Biochemist: The target is an NLRP3-like protein from Hemitrygon akajei (NACHT, LRR and PYD domains-containing protein 3-like isoform X1), possibly just one domain. Our starting binder is a nanobody, numbered sequentially along its chain.

Target: MSVWTVSLCLTVSPSPIYRIDRNGLTDSCAGNLASALSTNRSLTELYLRRNNLGDSGVKLMSAPLREPECKIQRLWLGENSLTESCATDLGDALSKNDSLMMLELGRNELRDLGVKLVSASLSSPDCKLKQLWLRDVGLTDSCIEDLVSALMTNPSLNDLDLGSNSLTDRSVPDLQRLILEHPSLQQFGLRNNPFSSDRENQLKSLQEERPGLRVDL

Starting nanobody: QVQLQESGGGLVQPGGSLRLSCAASGRPLSEFTASWFRQAPGKEREFVAVALRKKGTTFYADSVQGRFTVSRDDAKNTVYLQMNSLKPEDTAVYYCAITRFGPNNRKTEYWGQGTQVTVSS

This is the structural model for those sequences.
Amino acid sequence: MSVWTVSLCLTVSPSPIYRIDRNGLTDSCAGNLASALSTNRSLTELYLRRNNLGDSGVKLMSAPLREPECKIQRLWLGENSLTESCATDLGDALSKNDSLMMLELGRNELRDLGVKLVSASLSSPDCKLKQLWLRDVGLTDSCIEDLVSALMTNPSLNDLDLGSNSLTDRSVPDLQRLILEHPSLQQFGLRNNPFSSDRENQLKSLQEERPGLRVDL
Amino acid sequence: QVQLQESGGGLVQPGGSLRLSCAASGRPLSEFTASWFRQAPGKEREFVAVALRKKGTTFYADSVQGRFTVSRDDAKNTVYLQMNSLKPEDTAVYYCAITRFGPNNRKTEYWGQGTQVTVSS
């Protein structure tokens, strides 16, 4: 699908959902996509997984997210060759956006700093984000305390996925804090992290104290 | 309304022992997860131990593992923290807390006023 065809379809489409996963999109089309997003007031869900937007593409698409008239509720940006370089612009956009309820950023190289910068937006009292999916983004134990502290200030979050990262037993005290103390968490993905059997059993036992929470291990 | 009353704190020499008690009133302790936290001067509150409602299920901070034992006696509506082999680093105000989440994920939480533990050097 050509860049101009995608931009035209998005600009004129009356559909609230637009799926353009796996379309070979690069940063060269990101300005056109951003312009179309600013124009299309019907769109609420945008699937962009498995393209090649890159940091520069996401920086350009952050502009429509900052607009007061933005209606995007769900945004899928997994596997787009993102690094921490886009995280400041994306985090700033998220702190100013009050429409987005779900953000998926999996299979990117955000790493600890990138996740810290994105998650800092969760402290904004205007943030409406309820679902944050960060599978396979290069997280380690070194940022988990800061991430958990940011999440504890967010009253909307109910679904967090940190699967397929490098979280070890050292992170469990902070993860336990989320399970036992976070006011709204309902779904917590932790699969494919290198926990010992004892710490996995600990996390499972903790969820039994909270019948409205599922911890996926 | 639930109230928590901690007792058993005091001054102890290194290597000594203390047993903290936390008596709950107003609602059955059996409805709650029971935890101990501590706060040393100038530091953030830190987790010490938790006793889950599931009988016999307890977890500890690494710094106290093997030295401290949390237990609960639901019939007496009381949570205990047995502290053995005390170190100067254990000096803090110790807080009892109980927490319950309902099926709709609604949190109910109560805290005690704290009891001072001082381990003299």

Where is the site?

Structural biologist: Mainly on target helices carrying Gln176, Leu180, Glu181, Ser205, Leu206 and Glu209, plus loop residues Pro183 and Arg210. All structures and binding outcomes here are computed, with no measurements behind them.

Biochemist: Each step mutates the baseline, the best nanobody so far. I can only afford improvements. Does Lys107Leu qualify?

Structural biologist: No, predicted binding drops sharply. In CDR3, Lys107 hydrogen-bonds to the backbone of target Glu181. Leucine cannot donate that bond and only grazes Leu180 and Glu181, which probably explains the loss.

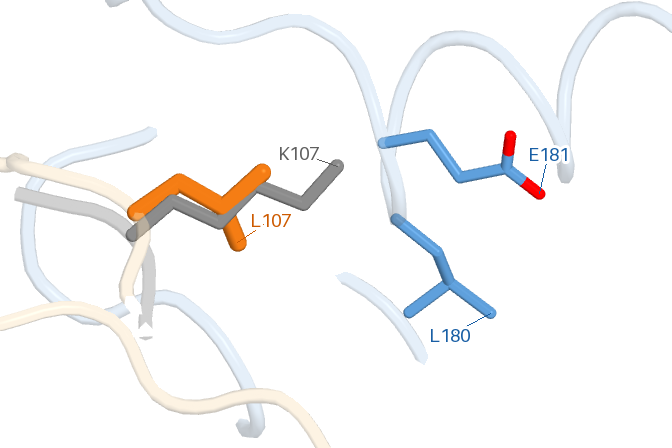
Lys107Leu near target Leu180 and Glu181, with the old side chain gray, the new one orange and target residues blue. The close-ups each come from a single predicted structure, whose polar contacts are dashed; the text goes by what most predictions agree on, which may be fewer bonds.

Biochemist: How does Thr57Arg rank against the baseline?

Structural biologist: About level in predicted binding. CDR2's Thr57 only brushes target Ser205. The longer arginine rests against it, for no evident benefit, so threonine stays.

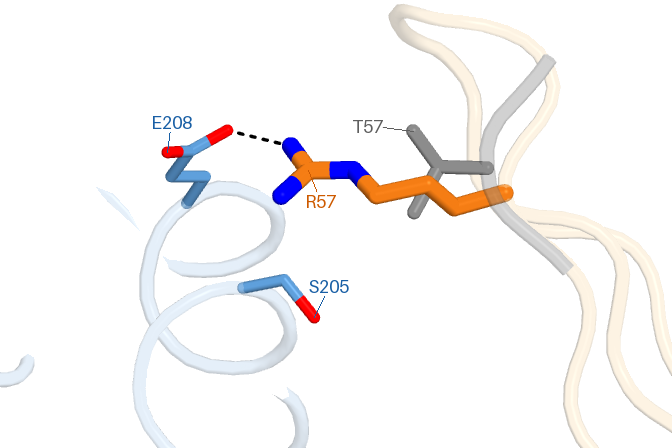
Thr57Arg near target Ser205 and Glu208.

Biochemist: Should I prioritize Phe101Ile?

Structural biologist: Not on this baseline, where predicted binding falls steeply. CDR3's Phe101 lies against target Leu180 and Arg210, while the isoleucine variant has no reliable pose. This design may depend on the ring's broad contact.

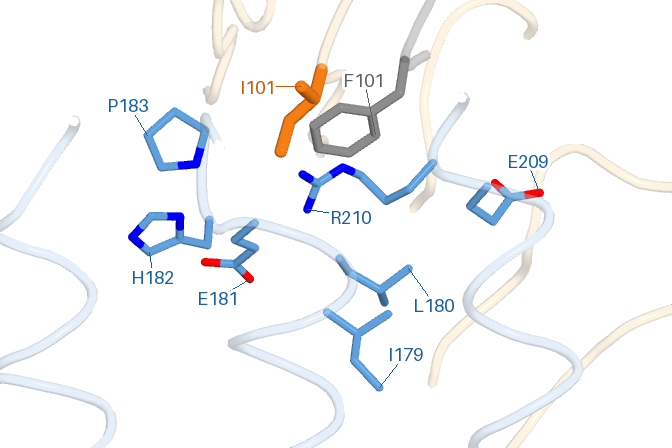
Phe101Ile with target residues including Leu180, Glu181 and Arg210.

Biochemist: Does Leu52His make the binder less effective?

Structural biologist: Yes, much less, by prediction. CDR2's Leu52 nestles against target Ser205, Leu206 and Glu209. With histidine the nanobody cannot be placed confidently; a rigid ring may fit poorly there.

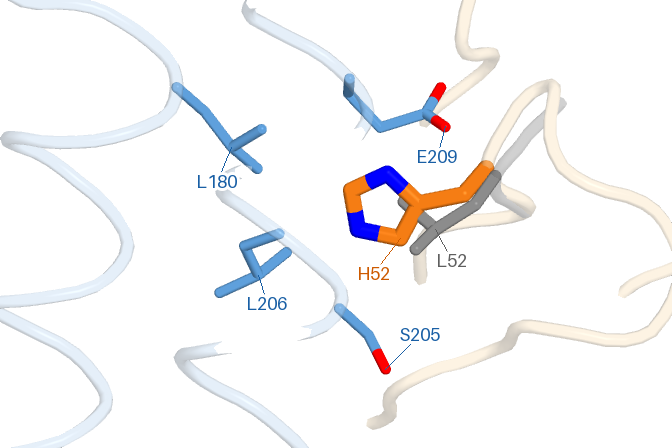
Leu52His, overlaid on the earlier design's pose, near target Ser205, Leu206 and Glu209.

Biochemist: Tell me what Asn105Gly does to affinity.

Structural biologist: It lowers the predicted affinity. CDR3's Asn105 hydrogen-bonds to target Arg210 and the backbone of Ser184 and Leu185. Glycine has no side chain to do that, and just skims Pro183 and Arg210.

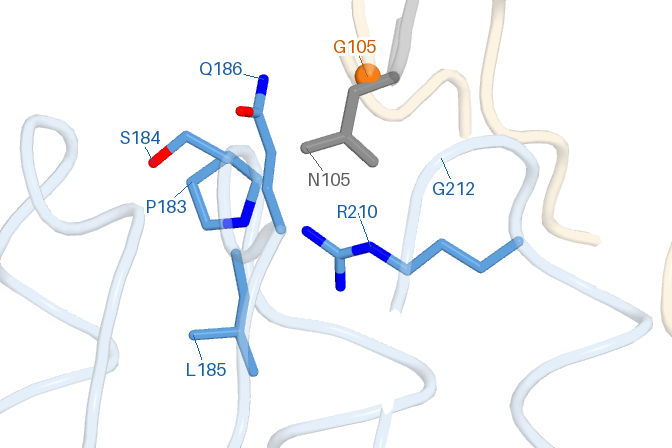
Asn105Gly near target Pro183, Ser184, Leu185 and Arg210.

Biochemist: Does Phe59His earn a place in my budget?

Structural biologist: No, modelled binding goes down. CDR2's Phe59 covers target Gln202, Ser205 and Leu206. Histidine keeps Gln202 and hydrogen-bonds to Ser205, but that apparently fails to repay the lost hydrophobic contact with Leu206.

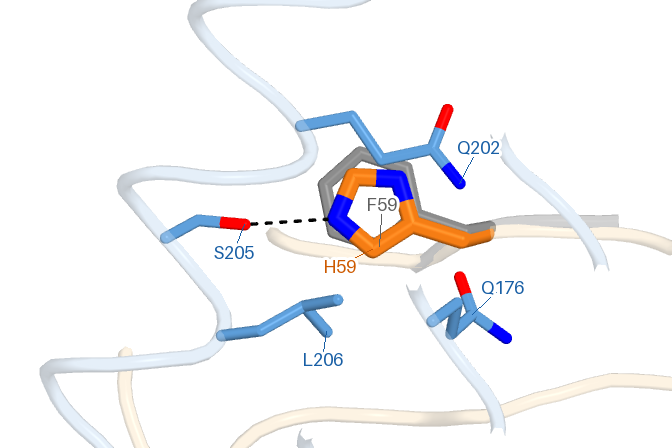
Phe59His near target Gln202, Ser205 and Leu206.

Biochemist: Where does Asn105Glu rank?

Structural biologist: Far below the baseline in predicted binding, with no dependable pose. Asparagine's amide can both donate and accept hydrogen bonds. Glutamate is longer, charged and only accepts, so it probably suits the target backbone at Ser184 and Leu185 poorly.

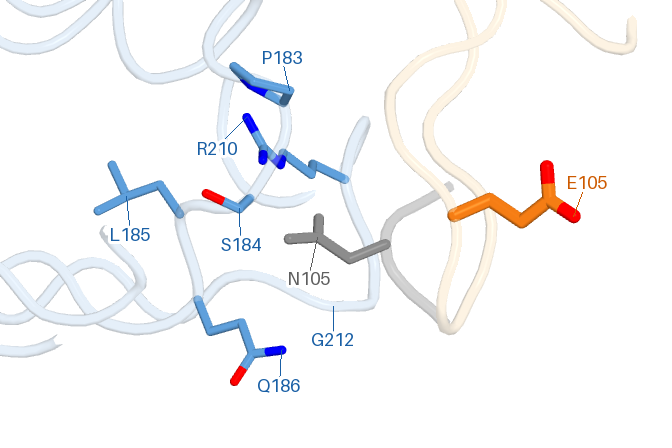
Asn105Glu, overlaid on the earlier design's pose, near target Ser184, Leu185 and Arg210.

Biochemist: Is Phe59Ser a priority?

Structural biologist: No, expected binding falls heavily, and the pose becomes uncertain. Serine is too small to cover target Gln202, Ser205 and Leu206. Histidine's milder loss suggests that both ring size and hydrophobicity matter.

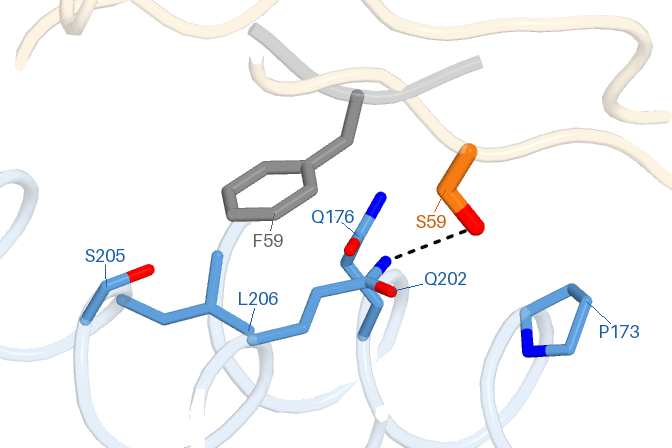
Phe59Ser near target Gln202, Ser205 and Leu206.

Biochemist: Does Leu52Phe weaken the binder?

Structural biologist: Yes, greatly, in the prediction, and no convincing pose emerges. Phenylalanine is hydrophobic yet fares badly, like histidine, so the space beside target Leu206 seems to prefer leucine's shape to a ring.

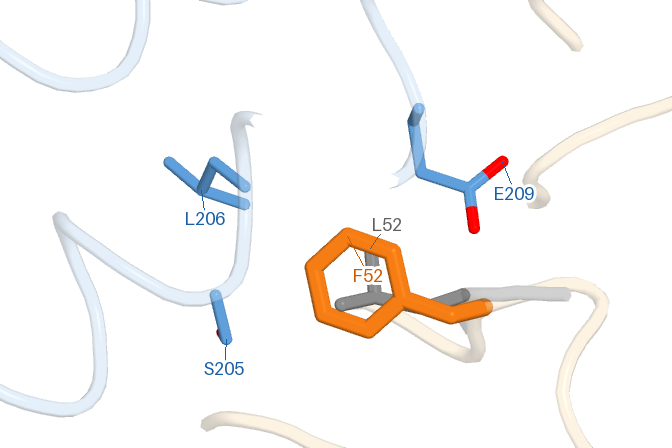
Leu52Phe near target Ser205, Leu206 and Glu209.

Biochemist: What does Pro103Tyr do to affinity?

Structural biologist: It cuts predicted affinity sharply. CDR3's Pro103 lightly touches target Pro211 and Gly212, while tyrosine presses on Pro211. Those contacts don't explain the loss; perhaps proline's rigidity holds the loop in shape.

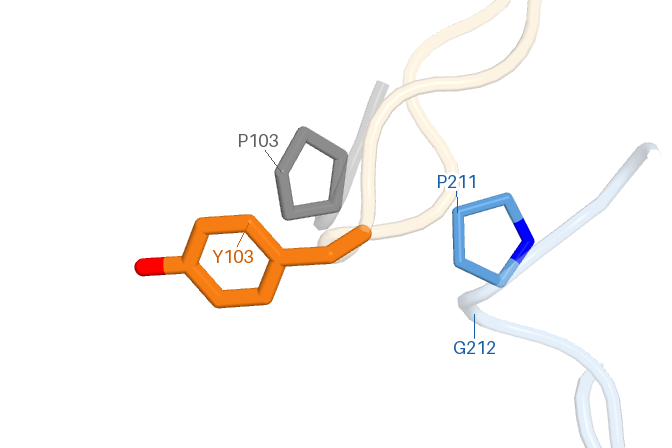
Pro103Tyr near target Pro211 and Gly212.

Biochemist: Does Lys54His qualify for funding?

Structural biologist: No, computed binding goes down a long way. CDR2's Lys54 makes only glancing contact with target Glu208 and Glu209. His54 gains a backbone hydrogen bond to Glu209, but the binder's Leu52 slips off Ser205. That shift, or losing positive charge near the glutamates, may be responsible.

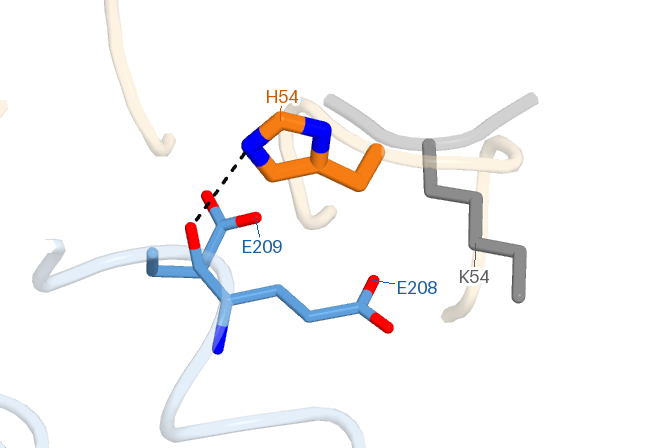
Lys54His near target Glu208 and Glu209.

Biochemist: How should I rank Arg53Lys?

Structural biologist: Roughly level in predicted binding, so arginine stays. This CDR2 position keeps its packing and backbone hydrogen bond with target Glu209 but loses the salt bridge. The binder's Lys54 gains one with Glu208, possibly compensating.

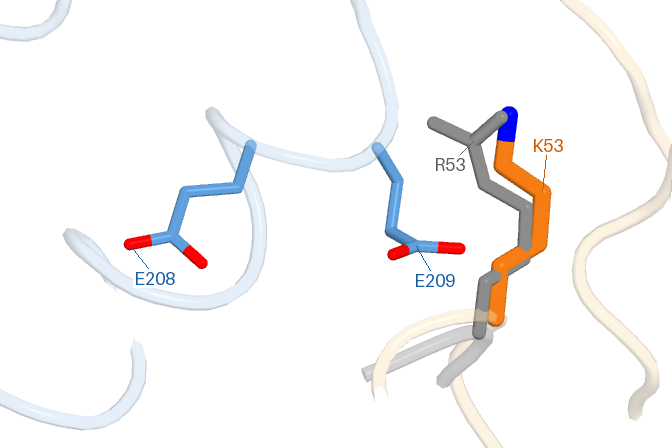
Arg53Lys near target Glu208 and Glu209.

Biochemist: Should I give Glu109Lys priority?

Structural biologist: Yes, predicted binding rises, and this becomes the baseline. CDR3's Glu109 has no steady target contact. Lysine forms a salt bridge with target Glu181, and the binder's Phe101 now leans on Glu181 too. Reversing the charge plausibly turns repulsion into attraction.

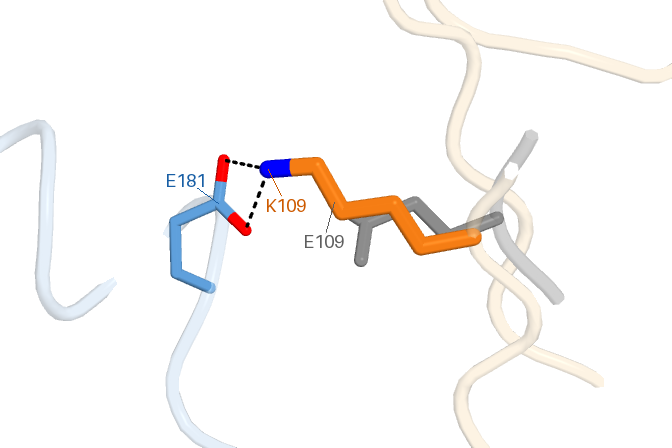
Glu109Lys near target Glu181.

Biochemist: With Lys109 in place, does Phe101Ile make the binder less effective?

Structural biologist: No, it is predicted to be more effective, and we carry it forward. Isoleucine keeps target Glu181 and Arg210 but leaves Leu180, which the binder's Thr33 picks up. Binder Lys54 gains a salt bridge to Glu208, and Tyr60 a backbone hydrogen bond to Arg199. Meanwhile binder Phe59 leaves Leu206, and Arg53 and Asn105 lose bonds to the backbone of Glu208 and Ser184, respectively.

Only Lys109 distinguishes this from the earlier isoleucine variant. Its salt bridge may anchor the nanobody enough to resettle around a smaller side chain.

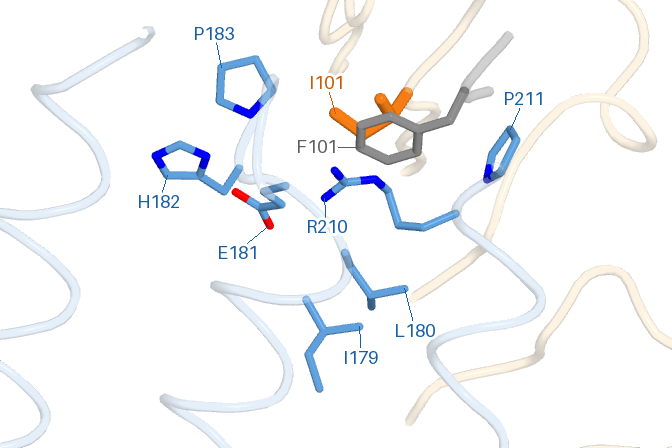
Phe101Ile with target residues including Leu180, Glu181, Pro183 and Arg210.

Biochemist: What does Thr57Arg do to affinity on this baseline?

Structural biologist: Predicted affinity hardly changes, so threonine stays. Where it has no lasting contact, arginine packs against and hydrogen-bonds to target Ser205 and forms a salt bridge with Glu208. But the binder's Lys54 loses its own bridge to Glu208, so this may be merely an exchange.

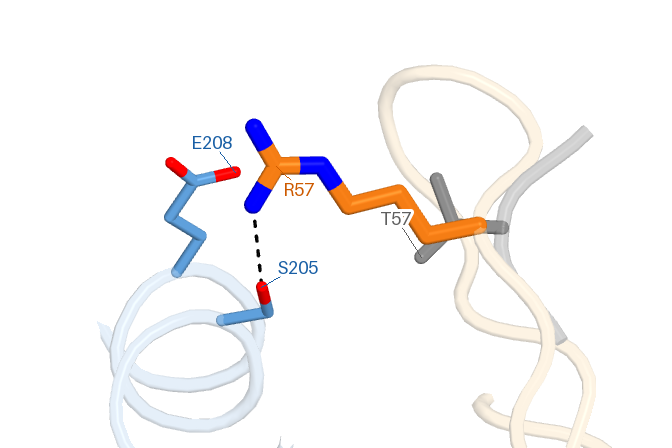
Thr57Arg beside target Ser205 and Glu208.

Biochemist: Does Thr108Leu merit my budget?

Structural biologist: It does; modelled binding goes up, making this the baseline. Neither residue at this CDR3 position steadily touches the target, but the binder's Ile101 gains contact with target Pro183. The effect looks indirect, perhaps through loop shape.

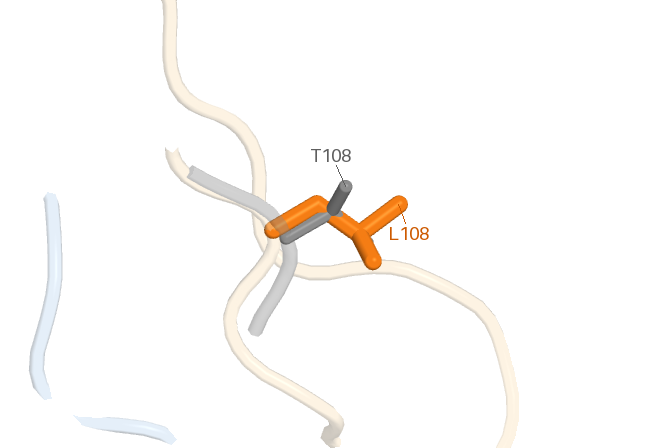
Thr108Leu, with no target residue close enough to draw.

Biochemist: And how does Thr33Tyr rank?

Structural biologist: Far below the baseline in predicted binding. CDR1's Thr33 sits against target Leu180 and hydrogen-bonds to Glu209. Tyrosine touches both but loses the bond. Binder Tyr60 also loses Arg199, and Ile101 loses Glu181, suggesting that the bulk shifts the interface. Binder Arg53 regains its Glu209 salt bridge, Phe59 regains Leu206, and Glu44 escapes the like charge of target Glu145, but evidently these don't compensate.

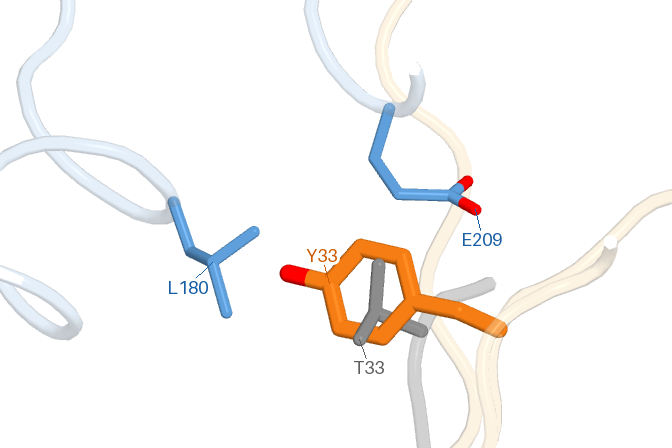
Thr33Tyr near target Leu180 and Glu209.

Biochemist: Which design comes out best overall?

Structural biologist: The one carrying Glu109Lys, Phe101Ile and Thr108Leu. Its predicted binding is far better than at the start, and its interface is modelled confidently.

Final nanobody: QVQLQESGGGLVQPGGSLRLSCAASGRPLSEFTASWFRQAPGKEREFVAVALRKKGTTFYADSVQGRFTVSRDDAKNTVYLQMNSLKPEDTAVYYCAITRIGPNNRKLKYWGQGTQVTVSS

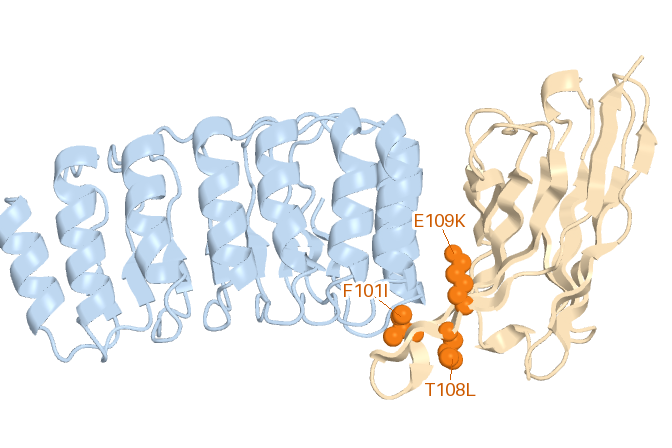
The whole final complex, with the target pale blue, the binder pale orange and side chains that differ from the start as orange spheres.

Biochemist: So what does this target want?

Structural biologist: The predictions favor lysines at binder positions 107 and 109, both salt-bridging target Glu181. Around target Glu209 they favor a small hydrogen-bonding threonine at 33, arginine or lysine at 53, and lysine nearby at 54. Against the Ser205 helix they prefer leucine at 52 and phenylalanine at 59.

In CDR3, they favor isoleucine at 101 against target Glu181, Pro183 and Arg210, but only with Lys109 present. They also favor Pro103, Leu108 and Asn105, which ends up resting on Pro183. The framework adds untested contacts: Phe47 on target Pro173 and Gln176, and Tyr60 and Asp62 with Arg199.

The predictions argue against rings at 33, 52, 54 and 103, small or polar replacements at 59, glycine or glutamate at 105, and leucine at 107. Extra contacts alone, like those of arginine at 57, need not improve predicted binding.